Side-chain substitutions in a minibinder against a DUF3781 protein

A tyrosine on a surface loop was the most distinctive residue of the site, offering both an aromatic face and a hydroxyl for hydrogen bonding. The target was a DUF3781 domain-containing protein from Companilactobacillus, possibly just one domain of it, and the binder was a helical design of 87 residues. All structures here were computed, and every change in binding reflects how a structure prediction model rated the interface, with nothing measured.

Target sequence: MIPTREEFLEKVCYTPLVFGRVTKKLVVNMSIADIKNLVNKIIIDPETTIIKEGKNYYLQNKDIELVINSYNFRLITANRK

Starting binder sequence: NEDEIEENFEEIEDVDELYKRVLEILERMEKLYKKSKDKERMDSYLENIDEYIQYLSKNDLSREQLLEIARDLLKLRREMREIIENE

Folding the sequences together gives this model.
Amino acid sequence: MIPTREEFLEKVCYTPLVFGRVTKKLVVNMSIADIKNLVNKIIIDPETTIIKEGKNYYLQNKDIELVINSYNFRLITANRK
Amino acid sequence: NEDEIEENFEEIEDVDELYKRVLEILERMEKLYKKSKDKERMDSYLENIDEYIQYLSKNDLSREQLLEIARDLLKLRREMREIIENE
């Protein structure tokens, strides 16, 4: 069962170290606020595909994939594809 | 009492319920990190928290593996609490 985009927006959360991981994996120089805004933009974008695989949701938007834990909506990582 | 409730994880038979309990322990440790004044000492604990979060995300873990992680997390949390209490 895939949550609504509103539920993702309400529940997505972050560990302190995930922001450094995102900047490294996406090869970007973004503030914490910028990363949160990017994540929110990906969640609300109707072109984003959302699948559940194992314990995670995978949100694919263009060349960016977000990995979010399905139990607590924690952003685990982001990947460039 | 929260410590006693979490230490009853040994009685949990359902792997999904145990997984949720381990995630809850990690969330509480993150809150301890946010409260701490001595971030330099706490950074190693935050790194352990992050490693476990990634590990739990990548793997389908057995009940016994989750129990082992829970025991280690509770030990680390007690260490974090002691550091905060002495701040």

At the start, the binder's second helix surrounded that tyrosine, Tyr71, with Asp16, Tyr19, Lys20 and Leu23, while its Glu27 and Glu30 formed salt bridges with the target's Arg74. The third helix ran past the target's Pro16, Leu17, Arg21, Asn56 and Ile76. Each variant was built on the current lead, initially this starting design, and compared with it.

The first variant combined Leu23→Glu/Glu47→Arg/Ile53→Lys, and predicted affinity fell. Leu23 had rested against the target's Tyr71, while Glu47 had grazed its Leu17 and Ile53 its Thr15 and Ile76. The variant could not be placed reliably on the target. Replacing two hydrophobic side chains with charged ones may have been costly, but the three effects could not be separated.

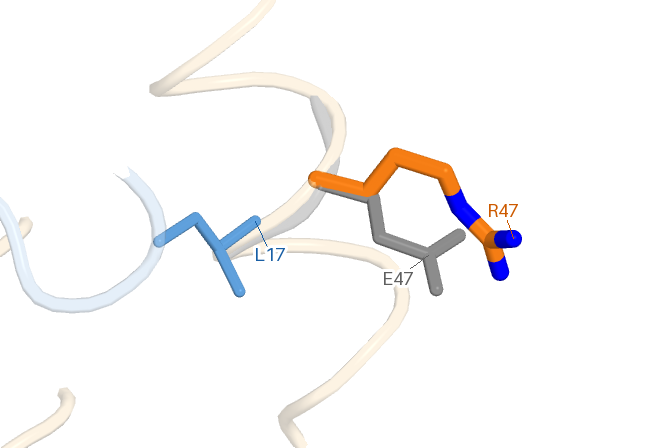
Glu47→Arg near the target's Leu17, overlaid on the earlier design's pose, with the old side chain gray, the new one orange and target residues blue. Dashes in these pictures mark polar contacts in a single prediction; some don't hold up in repeat predictions, and the text doesn't count them.

Ile53→Leu, in the third helix, gave a large predicted gain. Where isoleucine had only brushed the target's Thr15 and Ile76, leucine settled against Arg74 and Ile76. Leucine branches farther from the backbone, which probably let it fit that surface better. The binder's Ser57 also gained a hydrogen bond to the target's Asn69, although Glu27 lost its hydrogen bond to the target's Asn72 and its salt bridge with Arg74. This variant became the current lead.

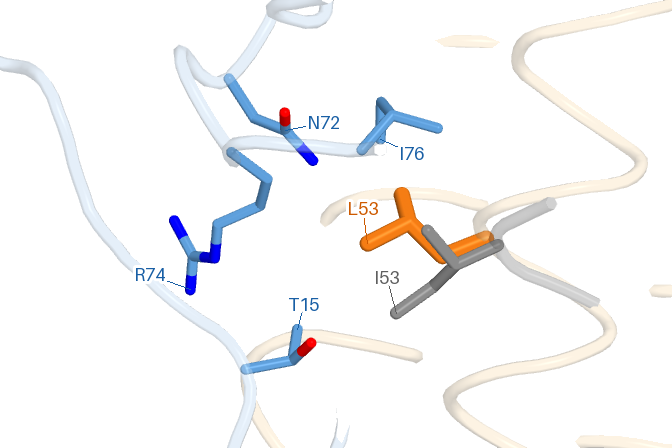
Ile53→Leu with the target's Thr15, Asn72, Arg74 and Ile76.

With Asp16→Tyr/Glu27→Leu/Leu56→Ile, the predicted effect was strongly negative. Asp16 had touched and hydrogen-bonded to the target's Tyr71, whereas Glu27 and Leu56 had only skimmed its Arg74 and Lys55, respectively. No dependable binding arrangement emerged. A bulky ring in place of the small hydrogen-bond acceptor was a plausible cause, though it was not tested alone.

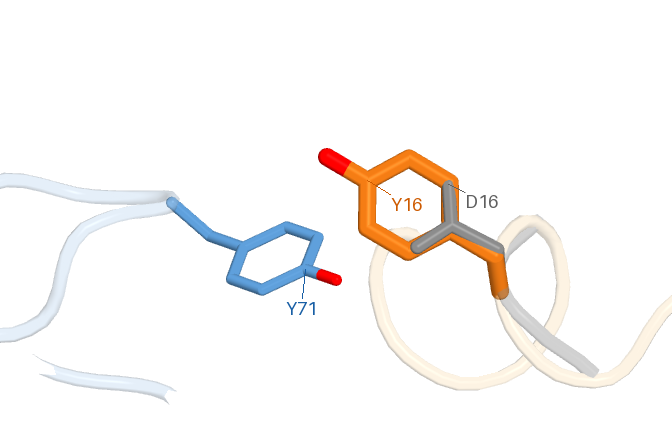
Asp16→Tyr beside the target's Tyr71, overlaid on the earlier design's pose.

Tyr19→Asp came out far behind in the prediction. This second-helix tyrosine had lain against the target's Lys55 and Tyr71 and hydrogen-bonded to its Asn69, and without it the binder's position became uncertain. Aspartate could in principle pair with a lysine, but it was probably too short to span these residues.

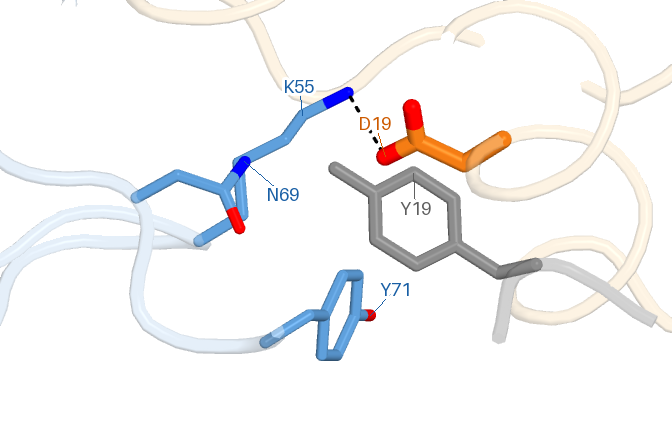
Tyr19→Asp with the target's Lys55, Asn69 and Tyr71.

Predicted affinity dropped sharply with Lys20→Phe. The lysine had leaned on the target's Tyr71, and the variant had no well-defined placement. Pairing two aromatic rings can look attractive, but a flexible lysine can lay its carbon chain along a ring and leave its charge in water, which a rigid phenylalanine cannot imitate.

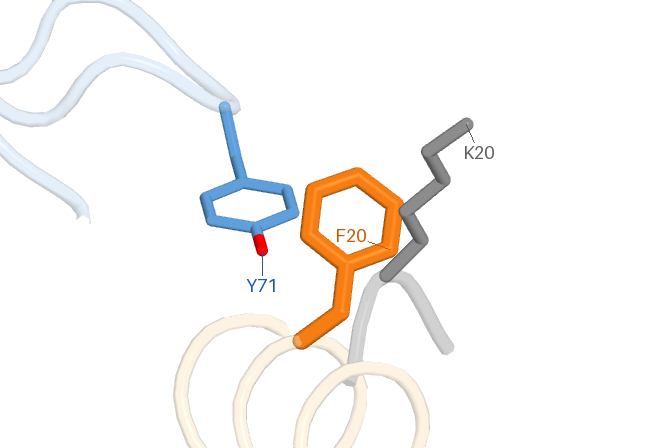
Lys20→Phe next to the target's Tyr71.

Tyr55→Leu left predicted affinity essentially unchanged. Neither side chain at this third-helix position made lasting contact with the target. Elsewhere, the binder's Glu30 lost a contact with the target's Pro16, at no evident cost. The substitution was not kept.

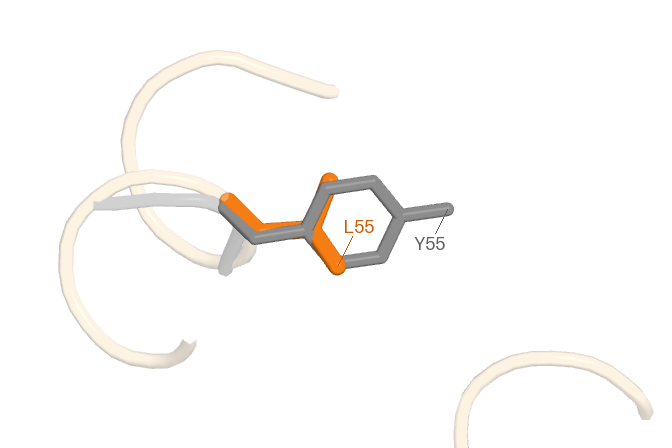
Tyr55→Leu in the binder, with no target residue near enough to draw.

For Tyr19→Thr, the result was a large predicted loss. The tyrosine's contacts with the target's Lys55, Asn69 and Tyr71 gave way to an uncertain complex. Threonine retained a hydroxyl but held it close to the backbone, suggesting that the group was of little use without the ring's reach and surface.

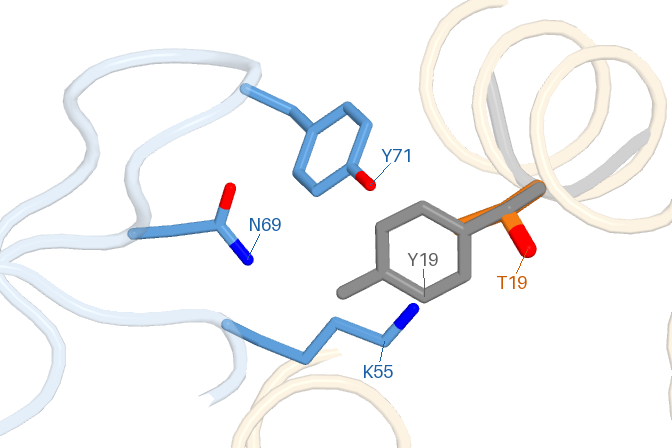
Tyr19→Thr with the target's Lys55, Asn69 and Tyr71, overlaid on the earlier design's pose.

Tyr19→Arg lowered predicted affinity steeply. Again, no reliable arrangement replaced the tyrosine's contacts. Arginine had length and hydrogen-bonding groups, but would have brought a positive charge toward the target's Lys55. Together, the three replacements suggested that the position depended on a broad, neutral ring.

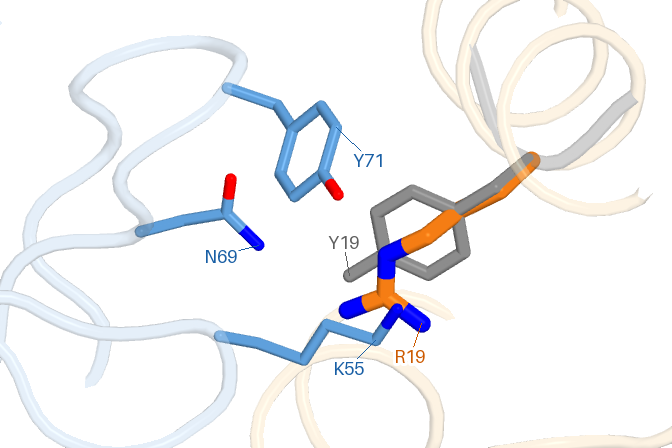
Tyr19→Arg with the target's Lys55, Asn69 and Tyr71, overlaid on the earlier design's pose.

The predicted effect of Glu27→Gln was negative. Both side chains made only glancing contact with the target's Arg74. The binder's Glu30 lost its contact with the target's Pro16, but that had been harmless with Tyr55→Leu, so the contacts did not explain the decline. The negative charge may have attracted Arg74 even without a salt bridge.

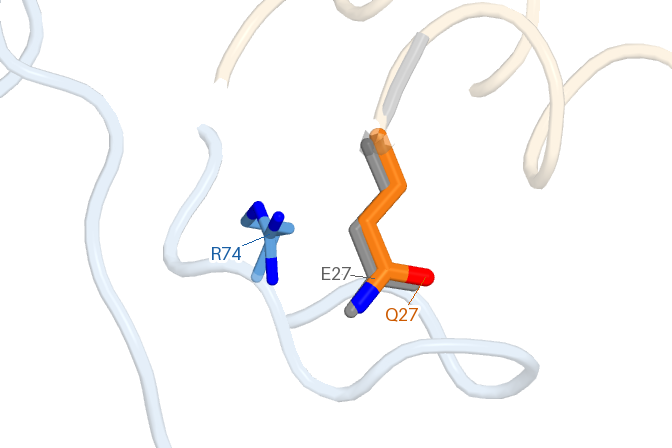
Glu27→Gln near the target's Arg74.

Leu23→Phe came out level in the prediction. Phenylalanine preserved leucine's contact with the target's Tyr71 and also reached Asn69. The binder's Glu27 moved against the target's Arg74, and its Asn59 gained a backbone hydrogen bond to the target's Lys55. However, Tyr19 lost its hydrogen bond to Asn69, and Glu30 its contact with Pro16. These changes apparently offset one another, and leucine stayed.

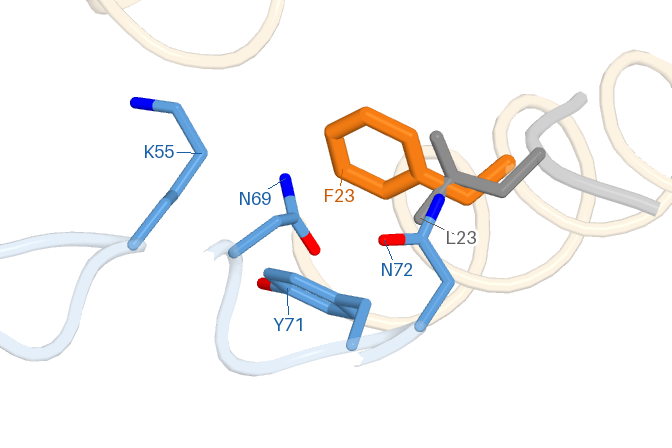
Leu23→Phe with the target's Lys55, Asn69, Tyr71 and Asn72.

Predicted affinity rose with Leu46→Ile. Both isomers sat against the target's Pro16 and Leu17 from the third helix, a nonpolar patch suited to either. A subtle difference in fit was possible, but the contacts showed no reason for the gain. This variant, carrying Leu53 and Ile46, became the current lead.

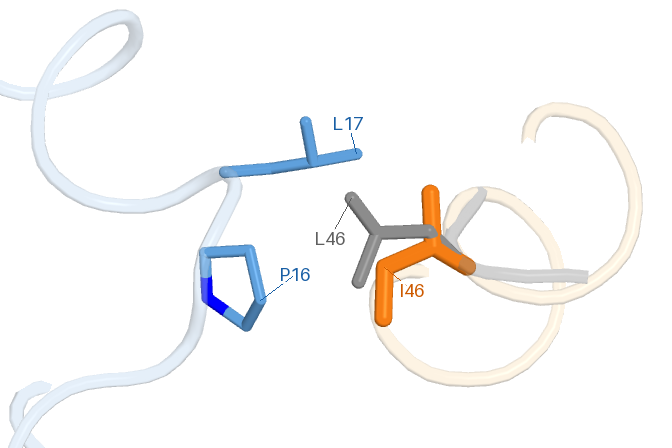
Leu46→Ile against the target's Pro16 and Leu17.

Asp50→Pro produced a large predicted loss. Aspartate had touched the target's Leu17 and formed a salt bridge with its Arg21, and the variant could not be positioned with any certainty. Proline lacks the backbone NH that a helix needs for hydrogen bonding, so it probably distorted the third helix in the middle of its binding face.

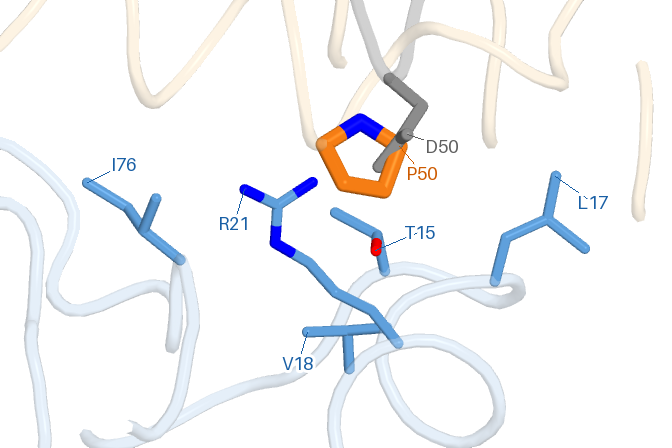
Asp50→Pro with the target's Thr15, Leu17, Val18, Arg21 and Ile76.

Glu24→Lys made no appreciable difference to predicted affinity. This second-helix position had no persistent contact with the target before or after, which probably explained why a full charge reversal was tolerated. The current lead was unchanged.

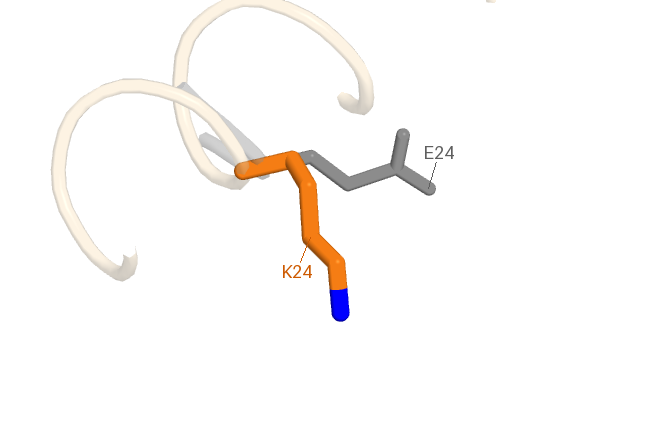
Glu24→Lys in the binder, with no target residue in drawing range.

The combination Asp16→Glu/Leu23→Tyr/Asp60→Glu came out far behind in the prediction. Locally, the contacts looked good. Glu16 kept aspartate's interactions with the target's Tyr71, Tyr23 stayed against that ring while also touching and hydrogen-bonding to Asn69, and Glu60, in a loop, turned a faint contact with the target's Lys55 into a salt bridge. The binder's Ser57 added a hydrogen bond to the target's Asn56.

Yet Tyr19 lost its hydrogen bond to Asn69, and Leu53 came away from the target's Arg74 and Ile76. The new polar contacts may have come at the expense of more valuable packing, although no single substitution could be blamed.

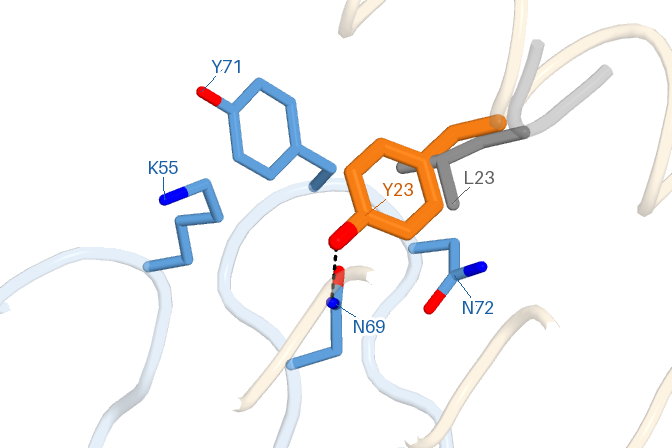
Leu23→Tyr with the target's Lys55, Asn69, Tyr71 and Asn72.

Glu24→Lys/Glu47→His/Asp72→Thr yielded a predicted gain. Histidine lay against the target's Leu17, which glutamate had only grazed, while binder positions 24 and 72, the latter in the fourth helix, remained out of steady contact. A largely neutral ring should suit a leucine better than a carboxylate does, and Glu24→Lys alone had changed little. Even so, His47 was never isolated, so the gain belonged to the set. All three were carried into the current lead.

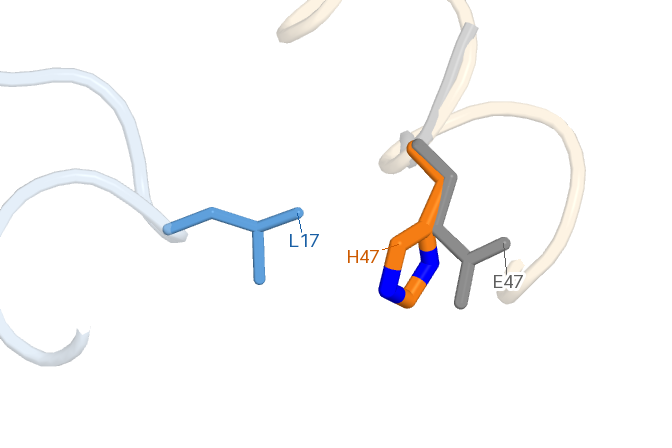
Glu47→His beside the target's Leu17.

The reversion Ile46→Leu had a neutral predicted effect. Leucine covered the target's Pro16 and Leu17 just as isoleucine had. The earlier advantage of isoleucine therefore either depended on its surroundings, such as the neighboring residue 47, or was less firm than it had seemed. Ile46 was retained.

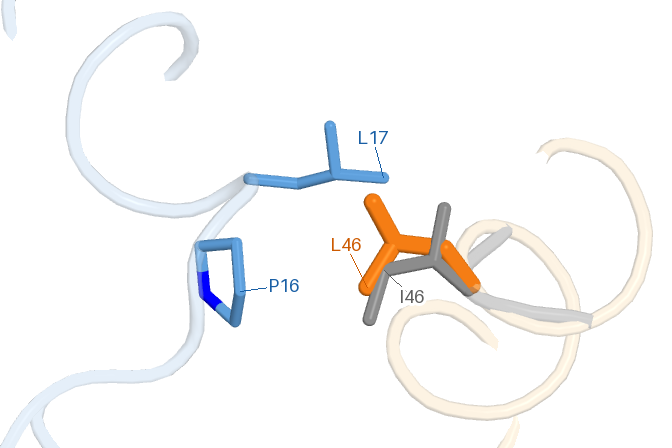
Ile46→Leu against the target's Pro16 and Leu17.

With Gln54→Asp, predicted affinity fell a long way. Glutamine had lain along the target's Arg21, and the variant found no convincing placement. An acid near an arginine might seem ideal, but aspartate is shorter and less favorable in a helix, and it may have crowded negative charge beside the binder's Asp50.

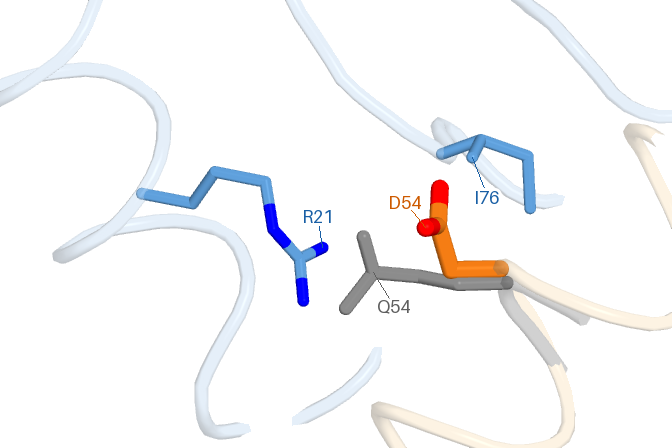
Gln54→Asp with the target's Arg21 and Ile76.

Asp50→Tyr came out about even in the prediction. The salt bridge with the target's Arg21 disappeared, but the ring spread over Leu17, Val18 and Arg21. The binder's Gln54 left Arg21 and hydrogen-bonded to the backbone of the target's Ile76, while its Lys58 came near the like-charged Arg21. Broader packing seemed to compensate for poorer charge pairing, supporting the idea that proline's problem had been the backbone. Aspartate stayed.

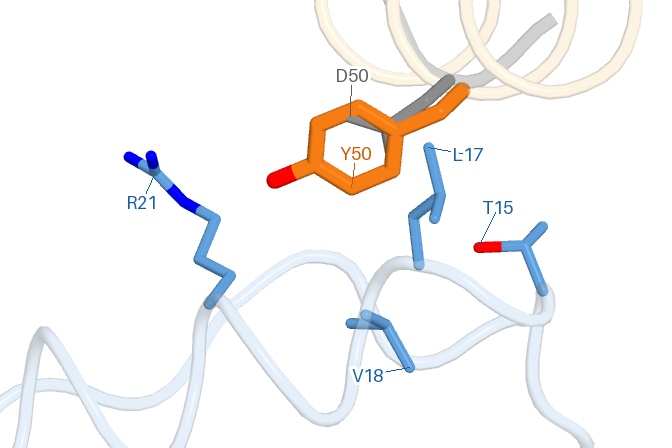
Asp50→Tyr with the target's Thr15, Leu17, Val18 and Arg21.

The best design overall carried Glu24→Lys/Leu46→Ile/Glu47→His/Ile53→Leu/Asp72→Thr. It came out far ahead of the starting design in the prediction, with a confidently modelled interface.

Final binder sequence: NEDEIEENFEEIEDVDELYKRVLKILERMEKLYKKSKDKERMDSYIHNIDEYLQYLSKNDLSREQLLEIARTLLKLRREMREIIENE

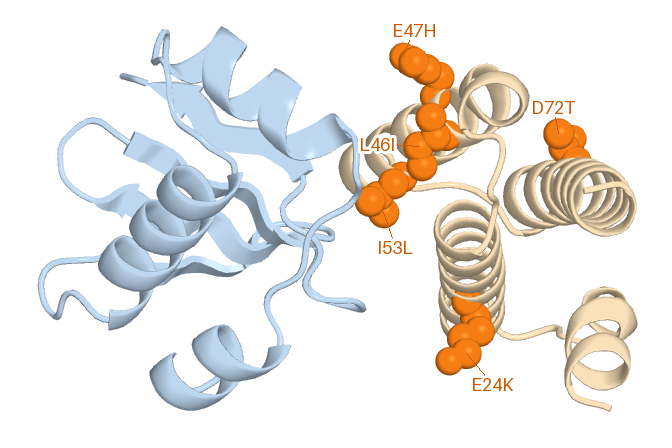
The final complex, with the target pale blue, the binder pale orange and side chains that differ from the start as orange spheres.

On the binder's second helix, the predictions favored enclosing the target's Tyr71 with a hydrogen-bonding acid at 16, tyrosine at 19, lysine at 20 and leucine or phenylalanine at 23. Tyr19, which also reached the target's Lys55 and Asn69, tolerated none of the replacements tried. Glutamate was preferred to glutamine at 27, near the target's Arg74. The binder's Glu30 paired with that arginine and its Tyr33 touched the target's Pro16, though neither was varied.

On the third helix, the clearest predicted gain came from leucine at 53, against the target's Arg74 and Ile76. The target's Pro16 and Leu17 suited isoleucine or leucine at 46, and possibly histidine at 47. Its Arg21 was served by aspartate or tyrosine at 50 and glutamine at 54, while the binder's untested Ser57 hydrogen-bonded to the target's Asn56 and Asn69. The predictions argued against short or charged residues at 19, phenylalanine at 20, proline at 50 and aspartate at 54, and against combinations that charged the hydrophobic positions or added polar contacts while pulling Leu53 off the target.